The target is a cupin from Azospirillum, a member of a protein family built on a small β-barrel. The site considered here spans several strands and their neighbouring loops, and mixes charged, aromatic and aliphatic side chains. The binder is a nanobody (VHH), numbered sequentially along its chain rather than by an antibody convention.

Target sequence: MSDARFGSLLEGLPAHPQPDEILTTLAALPGTRIERIVSTGQSSPDGFWYDQAWDEFVLLVAGAATLQVEGEGDRMLTPGDWALLPARTRHRVAATTASEPTVWLAVHVGEPAGEPG

Starting nanobody: QVQLQESGGGLVQPGSSLRLSCAASGFTFSGQAMHWVRQAPGKGPEWVSSINPDGSSTNYATSVKGRFSISRDNPSKTLYLQMNSLRPEDSAVYYCARKRSSGLSFLGFSKEYRGQGTQVTVSS

This is the structural model for those sequences.
């Protein structure tokens, strides 16, 4: 029997803004973690930058967001837009729209094994 | 069981320095990004600073950048916050916290994700 799993990034979305982002691990494979991130207006705190030792690919599937890479201008993302963020690329999410859920697919490549968070 | 215990707070005058400590147990401390969050009376939690697992990268809220310094000692499982040039608006309960790698919110953090806090009061 196959261990195949199926789902939709667009199902189970909140009807109302949430206090936190909703994170769902879709796959945890050797060297690769794939997750859905749902934002309902959350953004990175002022001054906060991600600075990961691994590569990350993100795809915006629904909603709208502003991505900042340190030392570069803002990038407005709409559905279908993606970003490849190599290791040690300092980045943050400056805004996500509050008028509908913003749905991201994130692929982490080379993330060290360990407890999330 | 995860435990975080903050210490080092106190009542000080503006311009003073304090060093906060957070003793961690019950999880792989060296594998976790760690954070300081503060909460003033009647206000929501405010992110202050973060440090990655090996200590090589730090972040600060704009309101504290240049005055506060986060550090960690992985062998002793201890997180630190050096607070210099303290101002009355820095008065708050300070918590150390674990944060999930993909989430940015500290709302609803439980004892599992934060300690009981240490009070810092800066008044003239």
């Amino acid at each position: 029997m196959s261990d195949a799993r199926f789902g939709s990034l667009l199902e189970g979305l909140p009807a109302h803004p949430q206090p936190d982002e909703i994170l769902t691990t879709l796959a945890a494979l050797p060297g690769t973690r794939i997750e859905r991130i749902v934002s309902t207006g959350q953004s990175s705190p002022d001054g906060f930058w991600y600075d990961q030792a691994w590569d990350e690919f993100v795809l915006l599937v629904a909603g709208a967001a502003t991505l900042q890479v340190e030392g570069e201008g803002d990038r407005m993302l709409t559905p279908g837009d993606w970003a490849l963020l190599p290791a040690r690329t300092r980045h943050r999410v400056a805004a996500t729209t509050a008028s509908e859920p913003t749905v991201w697919l994130a692929v982490h490549v080379g993330e060290p094994a360990g407890e999330p968070g | 069981q995860v435990q975080l215990q903050e210490s080092g707070g106190g009542l000080v005058q503006p311009g003073s320095s304090l060093r906060l400590s957070c003793a961690a147990s019950g999880f792989t401390f060296s594998g976790q990004a760690m954070h300081w969050v503060r909460q003033a009376p009647g206000k929501g939690p405010e992110w202050v600073s973060s440090i990655n697992p090996d200590g090589s990268s730090t972040n600060y809220a704009t309101s504290v950048k240049g005055r506060f310094s986060i550090s960690r000692d992985n062998p002793s499982k201890t997180l630190y916050l050096q607070m210099n040039s303290l101002r009355p608006e820095d008065s708050a309960v300070y918590y150390c916290a674990r944060k999930r790698s993909s989430g940015l919110s500290f709302l609803g953090f439980s004892k599992e994700y934060r300690g009981q806090g240490t009070q810092v009061t800066v008044s003239s």

Each step makes one or more substitutions in the parent, the best design up to that point, and is judged against it. All structures and effects on binding are computational predictions that only experiments could confirm.

Step 1 introduces R100S+S101Q in CDR3, and predicted binding is reduced. In the parent, Arg100 rests against target Gly117, while Ser101 only grazes target Arg33, Tyr50 and the C-terminal tail. The variant cannot be placed reliably on the target, so its contacts are unknown and neither substitution can be singled out.

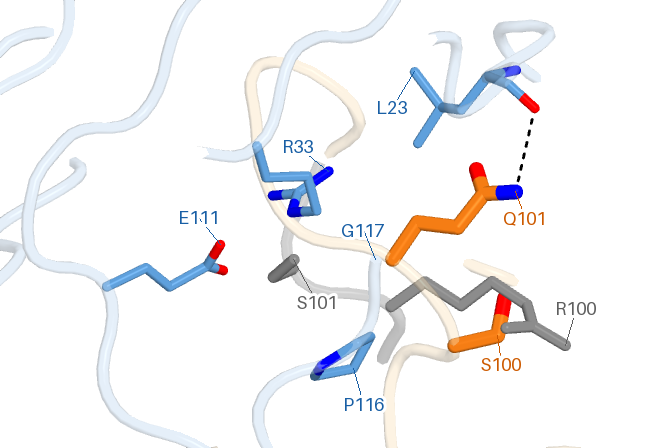
R100S+S101Q near target Arg33, Glu111 and Gly117, with old side chains in gray, new ones in orange and target residues in blue. Dashes in these pictures mark polar contacts in a single prediction; a bond that most other predictions lack is treated as absent in the text.

Step 2, N52D+N59E+S102T, is predicted to be harmful. The parent's Asn59 hydrogen bonds to target Arg90 and the Trp49 backbone, its Ser102 bonds to target Glu35, and its Asn52 lies near target Asp51. An aspartate at position 52 might repel that carboxylate, but the variant has no dependable pose in which to check this.

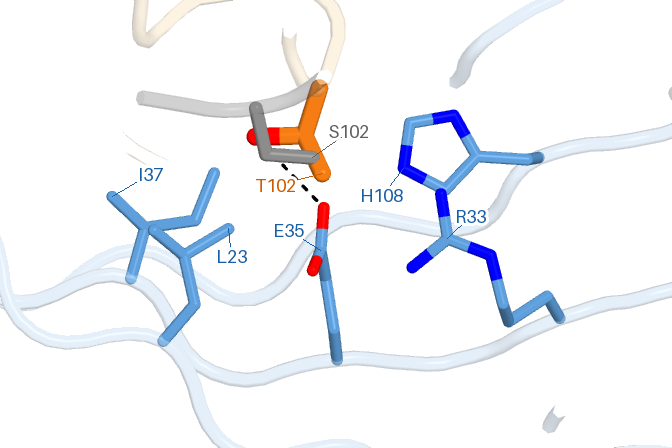
S102T with target Leu23, Arg33, Glu35, Ile37 and His108.

With S57Y+S101A in step 3, predicted binding is reduced. Ser57 in CDR2 of the parent hydrogen bonds to target Asp51 and Arg90. The variant enlarges this side chain and removes the hydroxyl at position 101. Its placement is uncertain, leaving open which change matters.

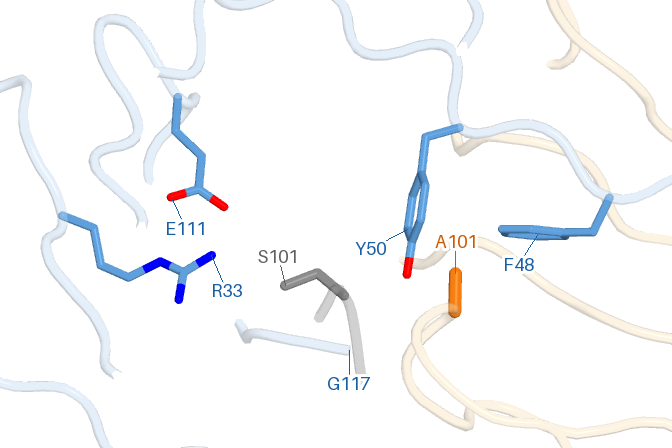
S101A, with the variant laid onto the parent's pose, near target Arg33, Tyr50 and Glu111.

Step 4 makes the single CDR1 substitution Q32V, which is predicted to be harmful. Gln32 only brushes target Glu115, Pro116 and Gly117, yet the valine variant has no well-defined binding mode. Such light contacts do not explain the loss.

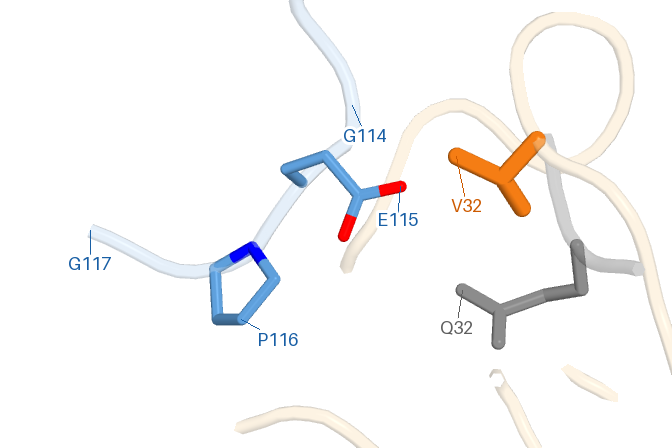
Q32V beside target Gly114, Glu115, Pro116 and Gly117.

In step 5, R100Y+L104E reduces predicted binding, and the starting design remains the parent. Its Arg100 contacts target Gly117 and its Leu104 lies against target Tyr50. Putting a charge into the latter, nonpolar contact is plausibly costly, although the variant yields no trustworthy pose and the two effects cannot be separated.

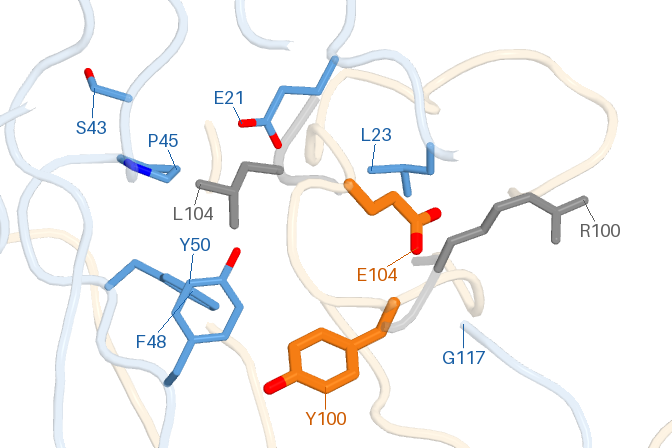
R100Y+L104E, with the variant laid onto the parent's pose, near target Glu21, Phe48, Tyr50 and Gly117.

Step 6 introduces S57F+L104V, and predicted binding is improved. Phe57 trades the serine's hydrogen bonds for packing against target Trp49, Asp51 and Arg90. Position 104 moves from target Tyr50 to a hydrophobic group of target residues, Val58, Val93 and Trp104. The binder's backbone at Gly103, Ser105 and Phe106 gains hydrogen bonds to target His91, Tyr50 and Glu21, respectively, while its Asn59 loses the bond to target Arg90. The ring may supply a broader packing face and the smaller valine may let CDR3 settle closer, but neither is tested alone. Both are carried forward.

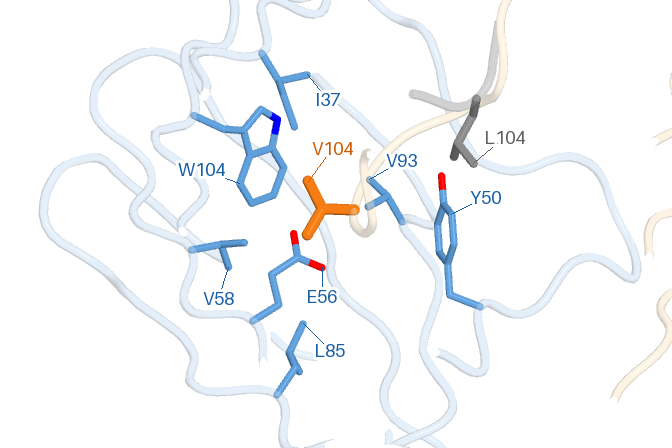
L104V, with the old binder laid onto the new pose, among target Tyr50, Val58, Val93 and Trp104.

Step 7, G26D+Q32Y+R98L, is predicted to be helpful. In the parent, all three positions face target Glu115: Gly26 skims it, Gln32 bonds to its backbone and Arg98 forms a salt bridge with it. Afterwards the pose shifts, and Asp26 and Leu98 have no persistent target contact. Tyr32 packs against target Trp54, Glu111 and Pro112, hydrogen bonding to the glutamate and the proline backbone.

Elsewhere, binder Thr28 gains contact with target Pro112 and binder Asn52 with target Asp51, while binder Ser56, Asn59 and Gly103 lose contacts. Tyrosine's ring and hydroxyl appear suited to this partly aromatic, partly acidic patch, but the gain belongs to the whole set, which enters the parent.

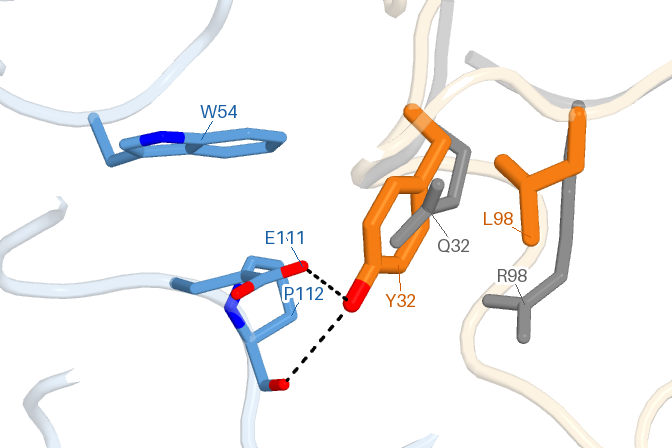
Q32Y+R98L, with the old binder laid onto the new pose, and target Trp54, Glu111 and Pro112.

After S101G in step 8, predicted binding is greatly reduced. The parent's Ser101 now hydrogen bonds to target Glu35, whereas glycine makes only glancing contacts. Binder Thr28 and Tyr32 also lose packing against the target's tail. Removing the hydroxyl and making the loop more flexible may therefore loosen the interface beyond CDR3.

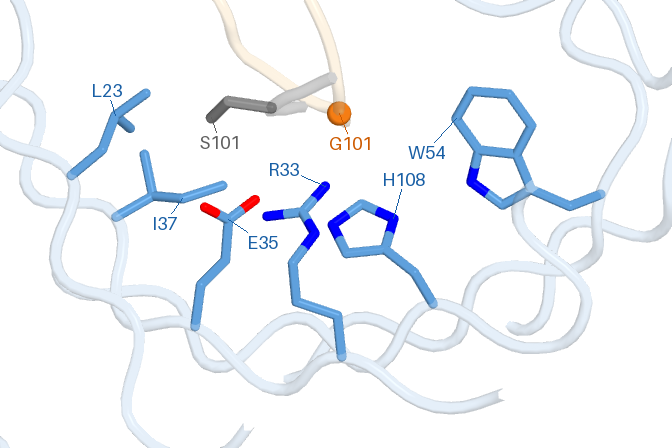
S101G with target Arg33, Glu35, Trp54 and His108.

Step 9 tests V104F, which is predicted to be very harmful. Val104 packs against target Glu21 and Val93, and its backbone hydrogen bonds to that glutamate. Phenylalanine instead reaches target Ile37, Val58, Val93 and Trp104, without the backbone bond. These partners suit a hydrophobic residue, so the likelier problem is that the ring's bulk displaces the loop.

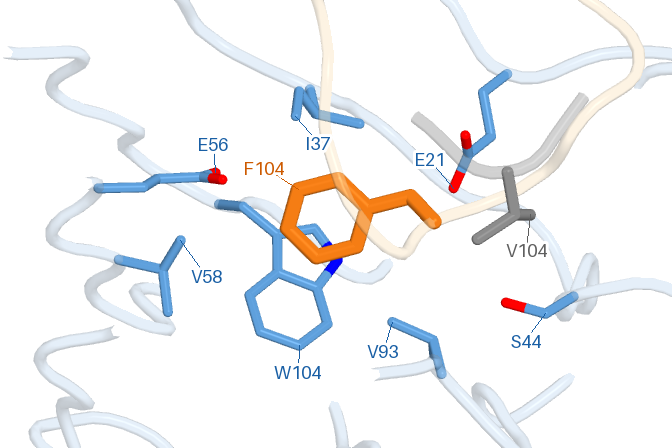
V104F among target Glu21, Ile37, Val58, Val93 and Trp104.

In step 10, T28K+N52Y+S102H sharply reduces predicted binding. Each replaced residue has a role in the parent: Thr28 lies on target Pro112, Asn52 hydrogen bonds to target Asp51, and Ser102 bonds to target Glu56 and, through its own backbone, to target Glu35. Larger side chains may not fit these places, though no credible pose emerges to show it.

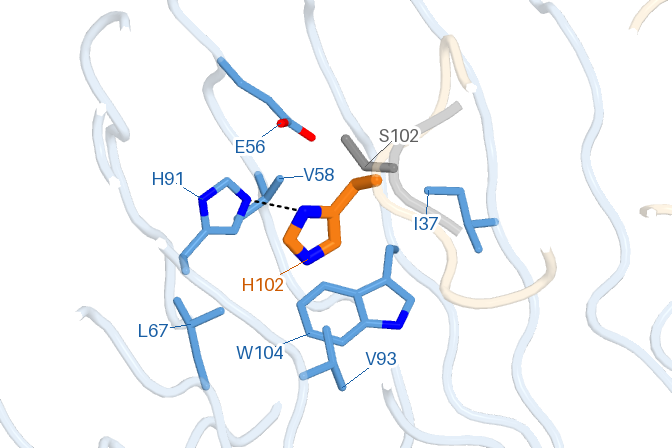
S102H with target Ile37, Glu56, His91 and Val93.

Step 11 makes A33M in CDR1, and predicted binding is improved. Alanine scarcely reaches target Asp51, whereas methionine packs against both target Tyr50 and Asp51. Binder Ser56 also regains a hydrogen bond to target Arg88. The long, flexible side chain probably fills space that alanine leaves empty, and Met33 is kept in the new parent.

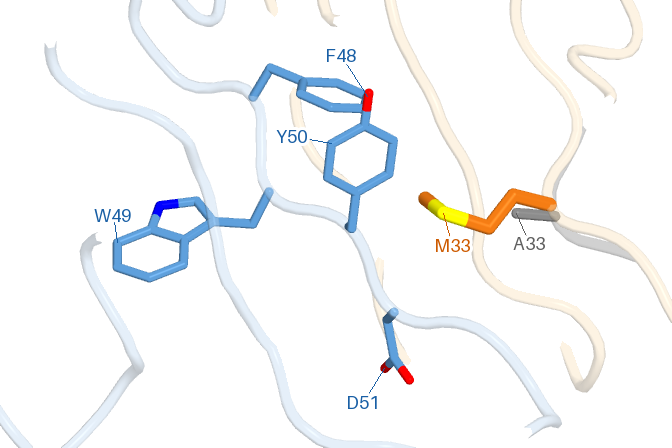
A33M beside target Phe48, Trp49, Tyr50 and Asp51.

The pair N52E+K111Q, in step 12, is predicted to be strongly harmful. Asn52 hydrogen bonds to target Asp51. Glu52 bonds to that residue's backbone and forms a salt bridge with target Arg88, but also brings its negative charge close to the aspartate's. Meanwhile, binder Gln111 loses the lysine's packing against target Leu23 and hydrogen bond to target Thr25. Repulsion, the lost contacts or both may outweigh the new salt bridge.

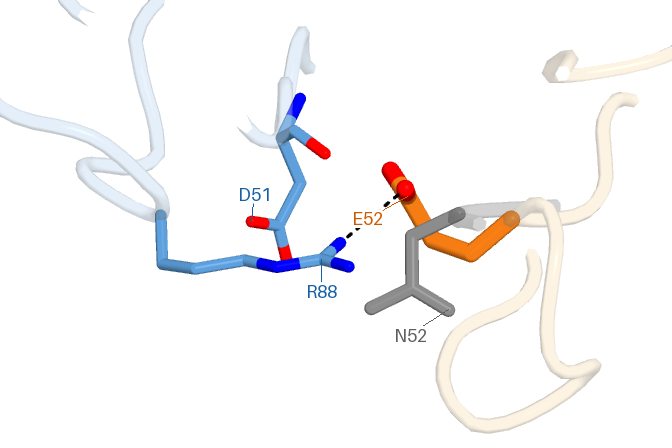
N52E with target Asp51 and Arg88.

Step 13 combines F57H+S101N+V104M, and predicted binding is reduced. His57 hydrogen bonds to target Asp51 and still contacts target Arg90, but lacks the phenylalanine's packing against target Trp49. Asn101 touches target Leu23 instead of bonding to target Glu35. Met104 keeps the backbone bond to target Glu21 and extends to target Trp104. The lost bond at position 101 echoes step 8, although any of the three changes could contribute.

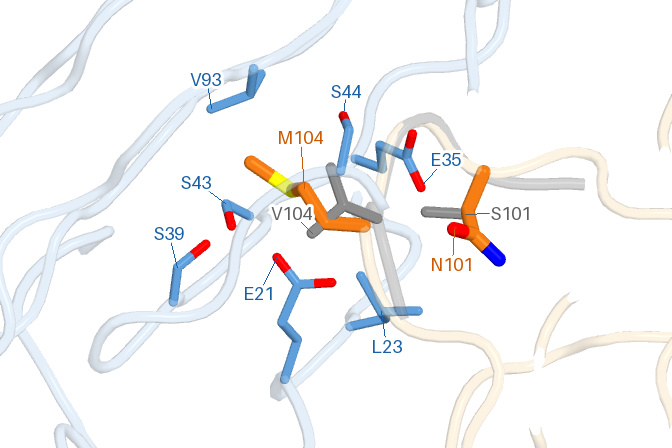
S101N+V104M with target Glu21, Leu23, Glu35, Ser43 and Val93.

With S50V+F57K+F109R in step 14, predicted binding is greatly reduced. The parent's Ser50 sits against target Phe48, its Phe57 against target Trp49, Asp51 and Arg90, and its Phe109 against target Asp20. Losing two rings and placing a lysine near an arginine could both be unfavorable, but the variant's pose is too uncertain to tell.

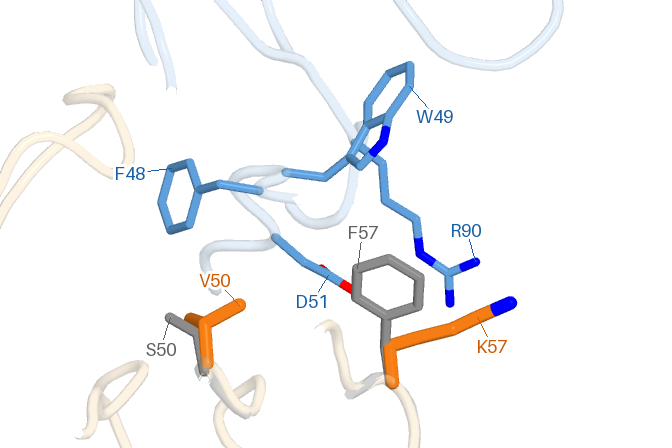
S50V+F57K, with the variant laid onto the parent's pose, near target Phe48, Trp49, Asp51 and Arg90.

Step 15, L107I, leaves predicted binding essentially unchanged. Leucine and isoleucine both rest against target Asp20, suggesting that this CDR3 contact is insensitive to where the side chain branches. The parent keeps Leu107.

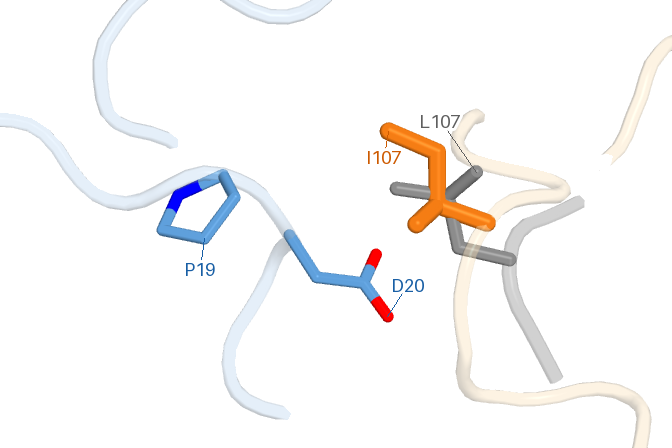
L107I beside target Pro19 and Asp20.

In step 16, M33V is predicted to be very harmful. Valine retains contact with target Tyr50 but meets target Gln52 in place of Asp51. New contacts from binder Thr28 to target Glu115 and from binder Ser101 to target Leu23 do not compensate. Since alanine and valine both fare worse than methionine, reach and flexibility seem to matter more here than hydrophobicity alone.

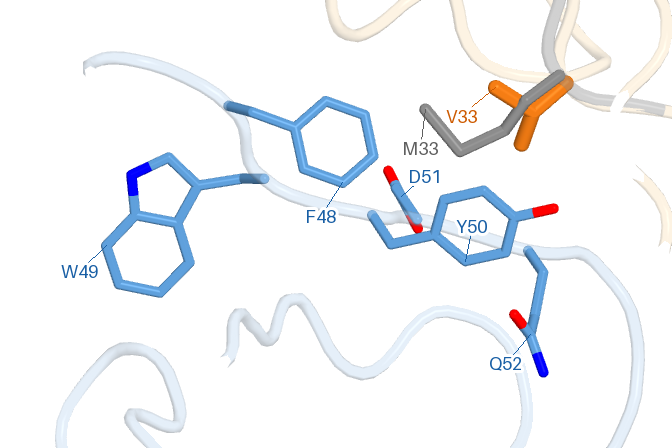
M33V with target Tyr50, Asp51 and Gln52.

Step 17 introduces F57S+V104L+L107S, and predicted binding is reduced. Ser57 hydrogen bonds to target Arg90 but gives up the ring's packing. Leu104 keeps the backbone bond to target Glu21 and much of the valine's surroundings. Ser107 adds a hydrogen bond to target Asp20, and binder Asn59 gains contacts with target Trp49 and Arg90. These additions apparently do not offset reversing step 6, though the change at position 107 may share in the loss.

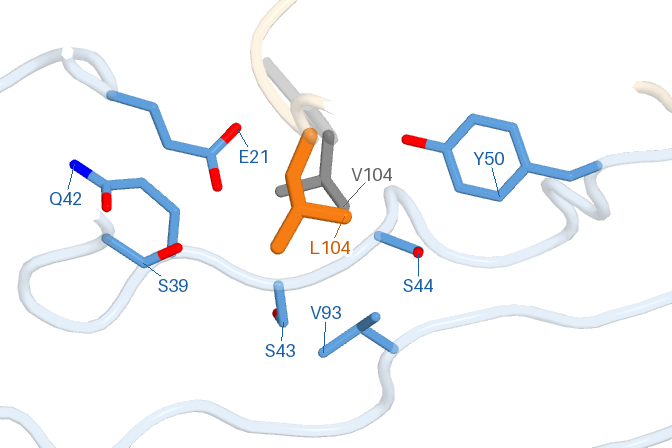
V104L among target Glu21, Gln42, Ser43 and Val93.

The best design overall is the parent established in step 11, carrying G26D+Q32Y+A33M+S57F+R98L+L104V. Its predicted binding is greatly improved over the start, and its interface is modelled with confidence.

Final nanobody: QVQLQESGGGLVQPGSSLRLSCAASDFTFSGYMMHWVRQAPGKGPEWVSSINPDGSFTNYATSVKGRFSISRDNPSKTLYLQMNSLRPEDSAVYYCALKRSSGVSFLGFSKEYRGQGTQVTVSS

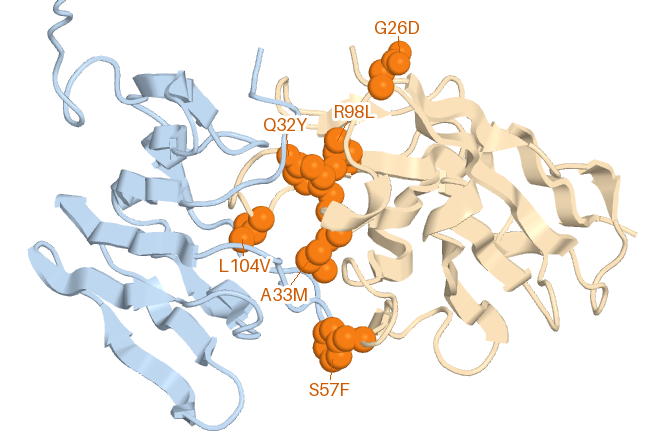
The whole final complex, with the target in pale blue, the binder in pale orange and side chains that differ from the start as orange spheres.

Against this target, the predictions favor a binder that combines substantial packing residues in CDR1 and CDR2 with a compact stretch of CDR3. The preferred packing residues are a tyrosine at position 32 against target Trp54, Glu111 and Pro112, a long, flexible methionine at 33 against target Tyr50 and Asp51, and a phenylalanine at 57 against target Trp49 and Arg90. In CDR3, the predictions favor serines at 101 and 102, bonding to target Glu35 and Glu56, and a small hydrophobic residue at 104 whose backbone can reach target Glu21. Single substitutions support the choices at 33, 101 and 104 most directly, while the others rest mainly on combined changes.

The modelled interface also relies on binder Trp47 and Phe106 around target Phe48, a neutral Asn52 beside target Asp51, and Lys111 against target Leu23 and Thr25. Binder position 107 accepts either leucine or isoleucine. The predictions disfavor valine at 32 or 33, glycine at 101, phenylalanine at 104 and, less certainly, an acidic residue at 52. They also caution against giving up established contacts for an extra hydrogen bond or salt bridge.